Mutating a minibinder against glutamyl-tRNA amidotransferase

The target sequence, from an Acidobacteriota glutamyl-tRNA amidotransferase, is: MVLAGRCAPIIGRMDTMTPQQRIEADVKAAMKAGKKEDLSTLRMLLTEIKNERIRRQAEVDEDAFVSLVRKAIKQREEAAAQFHKGGRAELAAKEESEKAFLATYLPAQVDEAQIRAAIAEVVAARGLSGPAAIGPIMKEMLARFGSAADGATINRLAREALTAR

The starting binder, 86 residues long, is: DDDDDFTDDDFEAYVRLIANAPRSQVFYLFLRALAELRDAGGGARAYRRVLGLARRASRRIDPEEFREFIEEFKRVYREALARRRR

The predicted pose of the binder on its target:
């Protein structure tokens, strides 16, 4: 261990900013750099973080932050589709650009093959079948993978596993 | 400046999008419209139109989400007024 002779616990030593504090810092940096599109995206994300903090009556932790970022990405995917249908391709492009920017805040993800294998393991071990199995599978996969796996991805893969023979 | 352009046409685009949006998107579209207005530096009239749209469409969103929008609207509008008066 290379702690340079300092007395520090390995796990609890890192003073990392909360997600809200990091986004607040990024807002300030975007303002100073004149990055108006990034600033707009970050301000909306900060609003969602503040609302979530109030709702939970606690700081937004890393898992909750990743969930908020994924929600923000999904909202923009759906809005882009709607703007395209409405003939507003320029607004759709803005949504896609913001989606790509938000994706830089996501951690590295567990790949789909790993999720499929875990689902198959639980299905076999517990003898799960039919649509009623979705809930138990979702609960187990979210417990195993946390923020490294997207709930919508798990749901899709679980449904695929349950319809395959 | 006058290039900051949350125009009447932009407002009408949001009216149409919100009217046709799935319920899951309505709250997001209100927040989007407010953000665009803040970024464009719009005046009191534009803010009143966005607020009016939200009030007319409020039955389509969760009451908690509507309350959150109203609080955000107040904060954004207060900041906009402060910038103009300073």
């Amino acid at each position: 261990m290379v702690l340079a002779g300092r007395c520090a616990p390995i796990i609890g030593r890192m003073d990392t900013m909360t997600p809200q504090q990091r986004i607040e810092a990024d807002v300030k940096a975007a303002m100073k750099a004149g990055k108006k599109e990034d600033l707009s995206t970050l301000r909306m994300l900060l609003t969602e973080i503040k609302n979530e903090r109030i709702r939970r009556q606690a700081e937004v932790d890393e898992d909750a932050f990743v969930s908020l970022v994924r929600k923000a990405i999904k909202q923009r995917e759906e809005a882009a589709a709607q703007f395209h249908k409405g003939g507003r391709a320029e607004l759709a492009a803005k949504e896609e650009s913001e989606k790509a920017f938000l994706a830089t805040y996501l951690p590295a993800q567990v790949d789909e093959a790993q999720i499929r294998a875990a689902i198959a393991e639980v299905v076999a071990a517990r003898g799960l079948s039919g649509p009623a199995a979705i809930g138990p599978i979702m609960k187990e996969m979210l417990a195993r993978f946390g923020s490294a796996a997207d709930g919508a991805t798990i749901n899709r893969l679980a449904r695929e596993a349950l319809t395959a023979r | 400046d006058d290039d900051d352009d949350f125009t009447d046409d932009d407002f009408e685009a949001y009216v149409r999008l919100i009217a046709n949006a799935p319920r899951s998107q309505v709250f997001y579209l209100f927040l989007r419209a407010l953000a665009e207005l803040r970024d464009a530096g719009g005046g009191a009239r534009a803010y009143r139109r966005v607020l009016g749209l939200a009030r007319r469409a409020s039955r389509r969103i969760d009451p908690e989400e509507f309350r959150e929008f109203i609080e955000e609207f107040k904060r954004v509008y207060r900041e906009a007024l402060a910038r103009r008066r300073r």

The site is mostly helical. The binder's helix 1 lies by target Gln82, Phe83 and loop residue Arg88. Helix 2 runs past target Ser40, Arg43, Met44, Gln75 and the charged Lys94, Glu95 and Glu98, while helix 4 reaches target Thr47, Asn51 and Arg55.

All structures and binding outcomes here are computed predictions, not measurements. Each step mutates the baseline, the top-ranked design at that point. Residues belong to the binder unless marked as the target's.

The first step, Leu17Asn/Tyr28Asn, is predicted to impair binding severely. Leu17 rests against target Gln82 and Phe83, while Tyr28 lies across target Met44, Gln75 and Arg76 and hydrogen-bonds to target Glu95. With two small polar amides in their place, no reliable binding arrangement emerges, plausibly because too much nonpolar surface is gone.

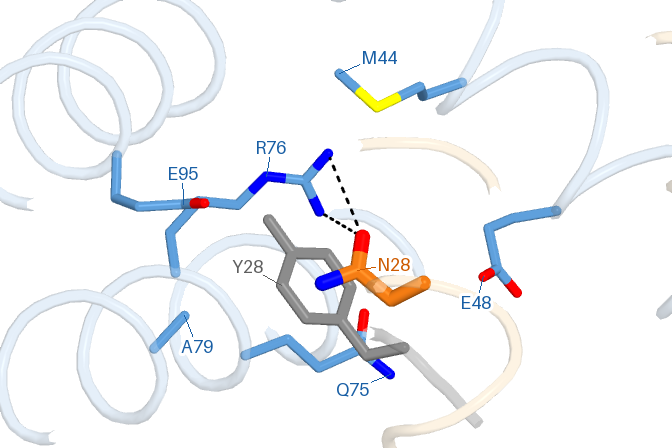
Tyr28Asn beside target Met44, Gln75, Arg76 and Glu95, with the old side chain gray, the new one orange and target residues blue. Throughout, dashed lines are the polar contacts of just the one model drawn; the text follows the consensus of the predictions, so the two can differ.

Ala13Arg/Glu72Arg is inferior by the score. Position 13 moves from target Arg88 to Leu91, and Arg72 trades a hydrogen bond with target Thr47 for a salt bridge to target Glu48. The binder shifts, losing Asp10's salt bridge to target Arg88 and contacts at Leu17 and Arg38. The new charge pair apparently cannot repay those losses, and the starting design remains the baseline.

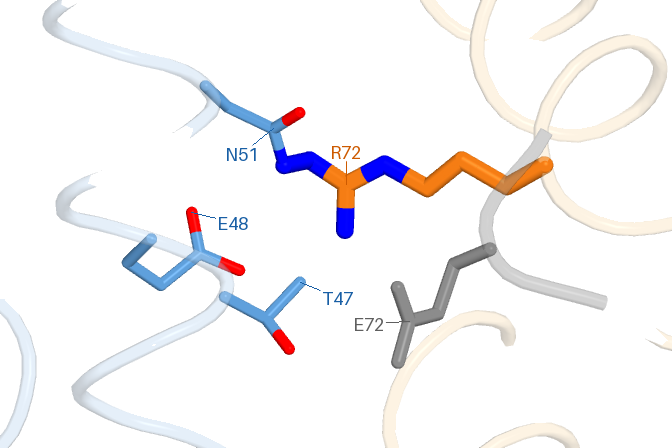
Glu72Arg with target Thr47, Glu48 and Asn51.

With Asp10Leu/Gln25Asn, the modelled interface improves. Leu10 gives up the salt bridge to target Arg88 and settles against target Leu91, while Asp9 takes over the bridge. The shorter Asn25 keeps the hydrogen bond to the backbone of target Gln75 but loses the one to target Glu78. Adding a hydrophobic contact while preserving the charge pair may explain the gain. Both mutations enter the baseline.

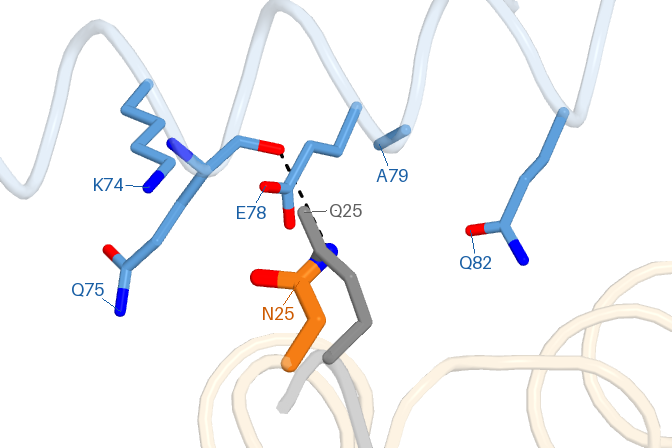
Gln25Asn near target Gln75, Glu78 and Ala79.

Arg38Ser/Glu72Gln is far inferior by the score. Arg38 hydrogen-bonds to target Ser40 and lies along target Arg43 despite their like charges; serine holds neither contact. Gln72 leaves target Thr47 and only grazes target Asn51. The binder also moves, breaking the hydrogen bonds from Asn25 to target Gln75 and from Tyr28 to target Glu95, so the damage seems to spread well beyond the mutated positions.

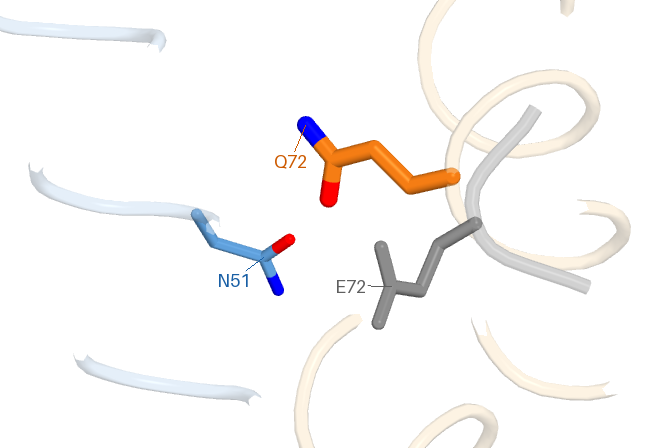
Glu72Gln near target Asn51, with the old binder superimposed on the new pose.

Ala19Gly/Glu64Gln is predicted to improve binding and becomes the baseline. Position 19, in helix 1, has no lasting contact with the target, and position 64, in helix 4, only brushes target Arg55 before and after. The contacts do not explain the gain.

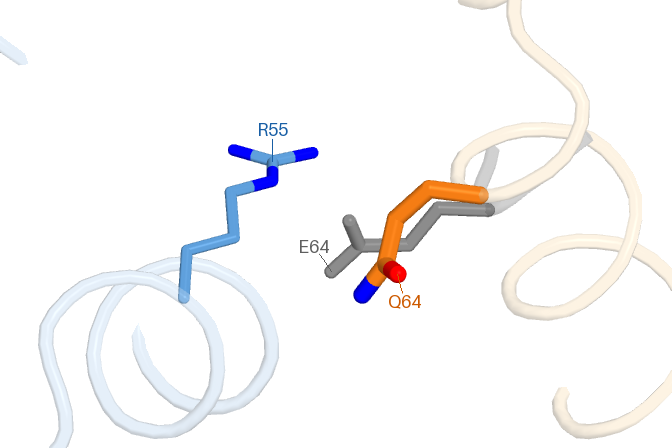
Glu64Gln beside target Arg55.

Under Asp9Tyr/Tyr28Leu, the modelled interface deteriorates sharply, and the binder cannot be placed with confidence. Tyr9 lacks the charge that pairs Asp9 with target Arg88. Leu28 is hydrophobic but has neither tyrosine's broad ring nor its hydroxyl for target Glu95. Either loss could be responsible.

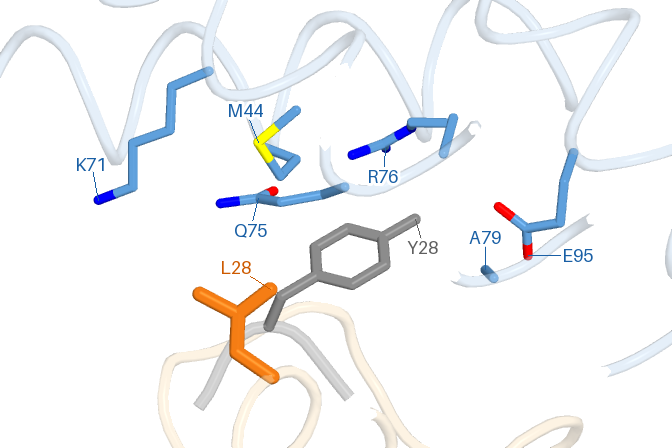
Tyr28Leu among target Met44, Gln75, Arg76 and Glu95.

Tyr28Asp/Asp39Gln is predicted to impair binding greatly and also yields no dependable placement. Aspartate replaces the ring with a short side chain whose charge may repel target Glu95, while Gln39 alters the hydrogen-bond partner of target Ser40.

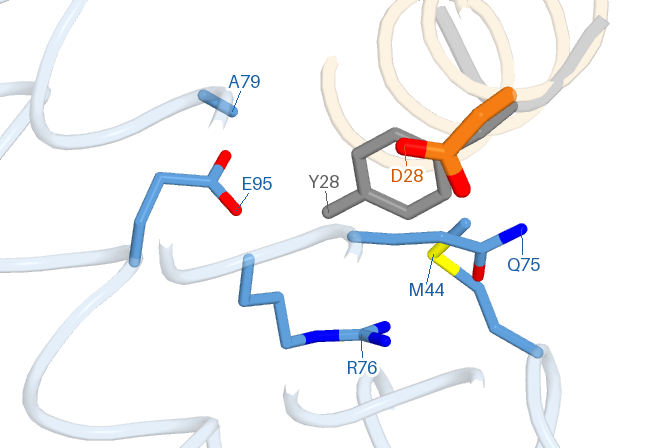
Tyr28Asp overlaid on the baseline pose, with target Met44, Arg76 and Glu95.

The step Tyr28Glu/Arg32Leu scores as far inferior, again without a credible complex. Arg32 lies against target Met44 and forms salt bridges with target Glu95 and Glu98. The mutations remove that positive charge and the Tyr28 ring, and add a negative charge, probably a poor match for this acidic patch.

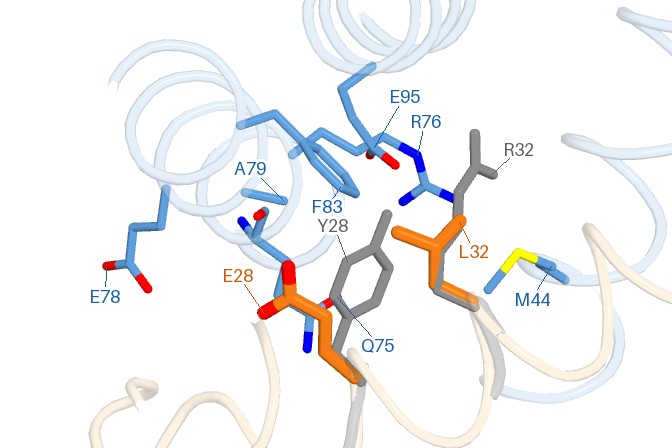
Tyr28Glu/Arg32Leu superimposed on the baseline pose, near target Met44, Arg76 and Glu95.

Ala21Gly/Gln64Arg leaves predicted binding essentially unchanged, and the baseline stands. Loop position 21 still skims target Gln82, and position 64 still skims target Arg55. Even a like charge is tolerated at 64, presumably because the contact is so marginal.

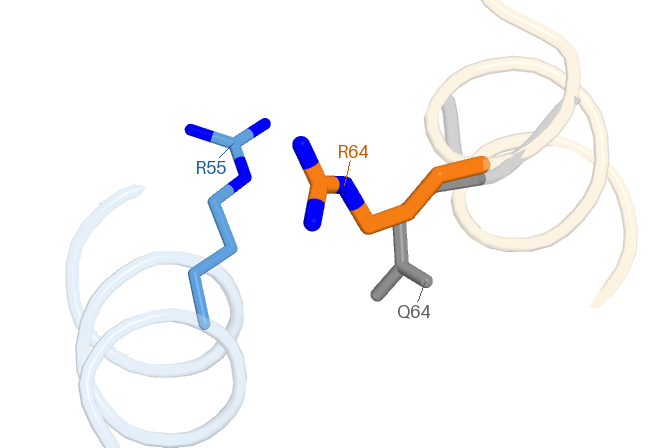
Gln64Arg beside target Arg55.

With Asn20Gln/Glu68Lys, the modelled interface deteriorates greatly. Position 20 stays in faint contact with target Gln82. Glu68, however, lies against target Asn51 and forms a salt bridge with target Arg55, and lysine keeps neither interaction. Charge reversal is the likelier cause, though it is not tested alone.

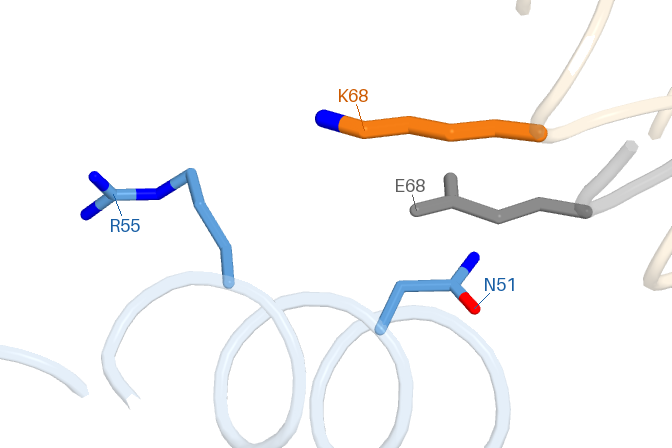
Glu68Lys with target Asn51 and Arg55.

Arg32Lys/Glu72Gln is about level by the score and is not adopted. Lys32 preserves the contact with target Met44 and both salt bridges to target Glu95 and Glu98, so a long cation of either kind seems to serve. Gln72 loses the hydrogen bond to target Thr47 at no evident cost, which points toward Arg38Ser as the main problem in the earlier Arg38Ser/Glu72Gln pair.

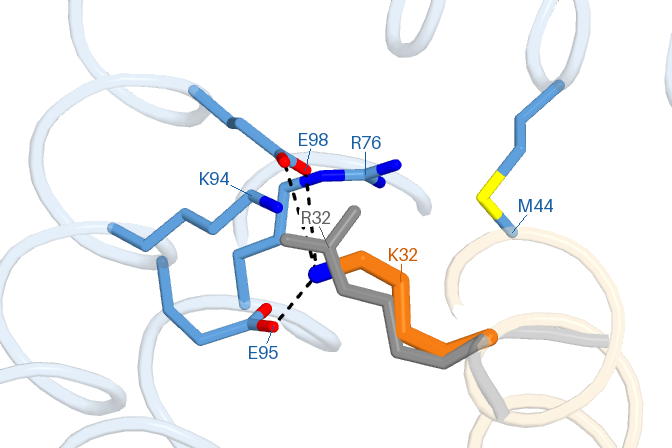
Arg32Lys among target Met44, Glu95 and Glu98.

Glu36Asn/Arg38Tyr is predicted to impair binding substantially. Asn36 still touches target Lys94 but cannot form a salt bridge, and Tyr38 loses the hydrogen bond to target Ser40. Ala35 leaves target Met44, and Asp39 also lets go of target Ser40. New contacts elsewhere, including a hydrogen bond from Tyr14 to target Glu95, apparently cannot offset the loosening of this end of helix 2.

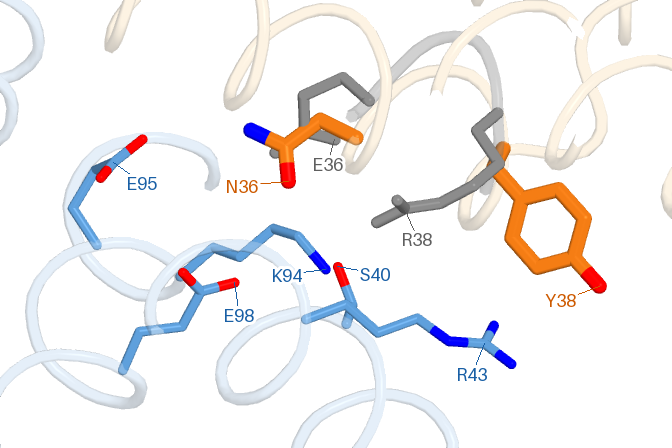
Glu36Asn/Arg38Tyr near target Ser40, Arg43 and Lys94.

For Asn20Leu/Tyr28Phe, the modelled interface deteriorates markedly. Phe28 keeps the ring contacts with target Met44, Gln75 and Arg76 but cannot hydrogen-bond to target Glu95, and a new salt bridge from Glu65 to target Arg55 does not rescue it. This suggests that the hydroxyl matters. Leu20 only brushes target Gln82, but both substitutions at 20 occur in much poorer designs, so it may contribute.

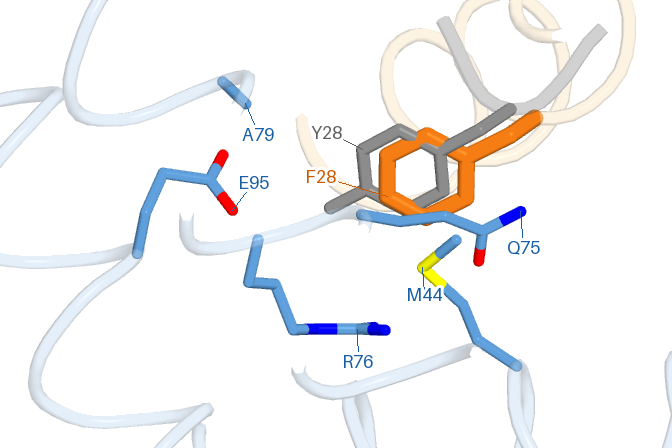
Tyr28Phe with target Met44, Gln75, Arg76 and Glu95.

Tyr28Gln/Asp39Ile proves far inferior by the score. Gln28 touches target Glu48 and Gln75 but leaves target Met44, Arg76 and Glu95, and Ile39 cannot make the side-chain hydrogen bond to target Ser40. Asn25 gains hydrogen bonds, but Leu10 and Ala35 lose their hydrophobic contacts. A flexible amide seems a poor substitute for the ring.

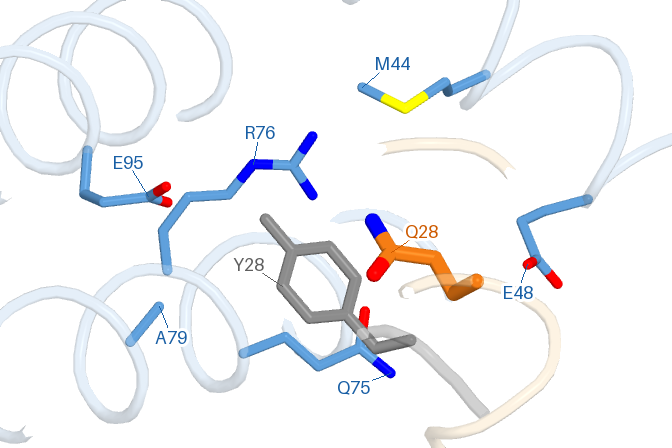
Tyr28Gln near target Met44, Glu48, Gln75 and Glu95.

Arg32Phe/Glu36Gln is predicted to impair binding heavily, leaving the binder's position unresolved. The salt bridges from Arg32 to target Glu95 and Glu98, and from Glu36 to target Lys94, all become impossible. Since lysine is tolerated at 32, lost charge pairing is a reasonable explanation, though phenylalanine's bulk may also matter.

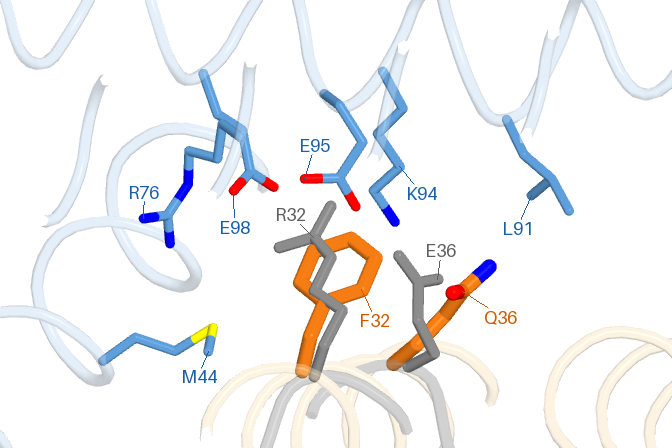
Arg32Phe/Glu36Gln overlaid on the baseline pose, with target Lys94, Glu95 and Glu98.

Leu17Ala/Arg78Ala is superior by the score and becomes the baseline. Ala17 gives up target Gln82 but still meets target Phe83, while the binder's position 78, in helix 4, has no stable contact either way. Ala13 now rests on target Arg88, and Asn25 touches target Glu78 and hydrogen-bonds to the backbone of target Ala79. The smaller residue at 17 may let the helices sit closer, although the two mutations cannot be separated.

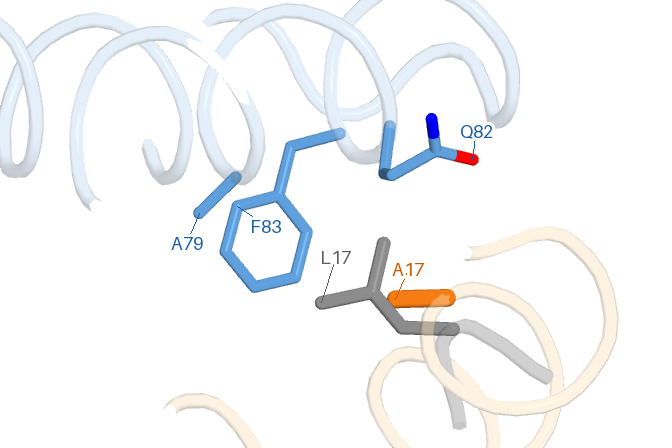
Leu17Ala beside target Ala79, Gln82 and Phe83.

With Asp9Glu/Gly41Gln, the modelled interface is about as good as before, and the baseline is retained. Glu9 keeps the negative charge but only grazes target Arg88, and loop position 41 stays clear of the target. The salt bridge at 9 thus appears dispensable in this design.

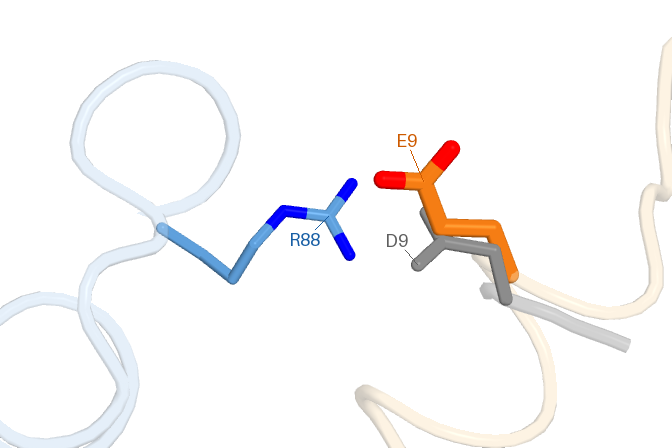
Asp9Glu beside target Arg88.

The best design overall carries Asp10Leu/Leu17Ala/Ala19Gly/Gln25Asn/Glu64Gln/Arg78Ala. It is far superior to the start by the score, and its interface is predicted with confidence.

Its sequence is: DDDDDFTDDLFEAYVRAIGNAPRSNVFYLFLRALAELRDAGGGARAYRRVLGLARRASRRIDPQEFREFIEEFKRVYAEALARRRR

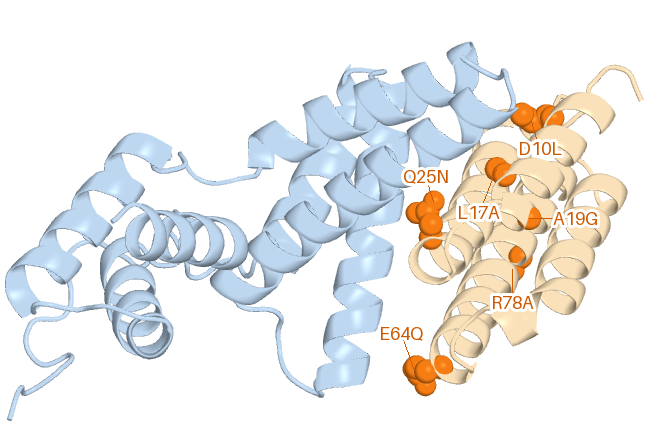
The final complex, with the target pale blue, the binder pale orange and side chains that differ from the start shown as orange spheres.

Because the mutations come in pairs, preferences at single positions are inferences. The predictions favor a binder anchored by helix 2, with tyrosine at 28 laying its ring across target Met44, Gln75 and Arg76 and offering its hydroxyl to target Glu95. They favor arginine or lysine at 32 for target Glu95 and Glu98, and glutamate at 36 for target Lys94. Asn25 suits the backbone of target Gln75 and Ala79, Ala35 sits against target Met44, and Arg38 and Asp39 hold the end by target Arg43 and Ser40.

On the flanks, the predictions favor nonpolar residues in helix 1, with Leu10 against target Leu91, Tyr14 and a small Ala17 against target Phe83, and Ala13 by target Arg88. In helix 4 they favor Glu68 opposite target Arg55, while position 64 and the hydrogen bond at 72 seem to matter less. The changes to avoid are replacing Tyr28, even with phenylalanine, removing the charges at 32 and 36, substituting Arg38 or Asp39, and reversing the charge at 68.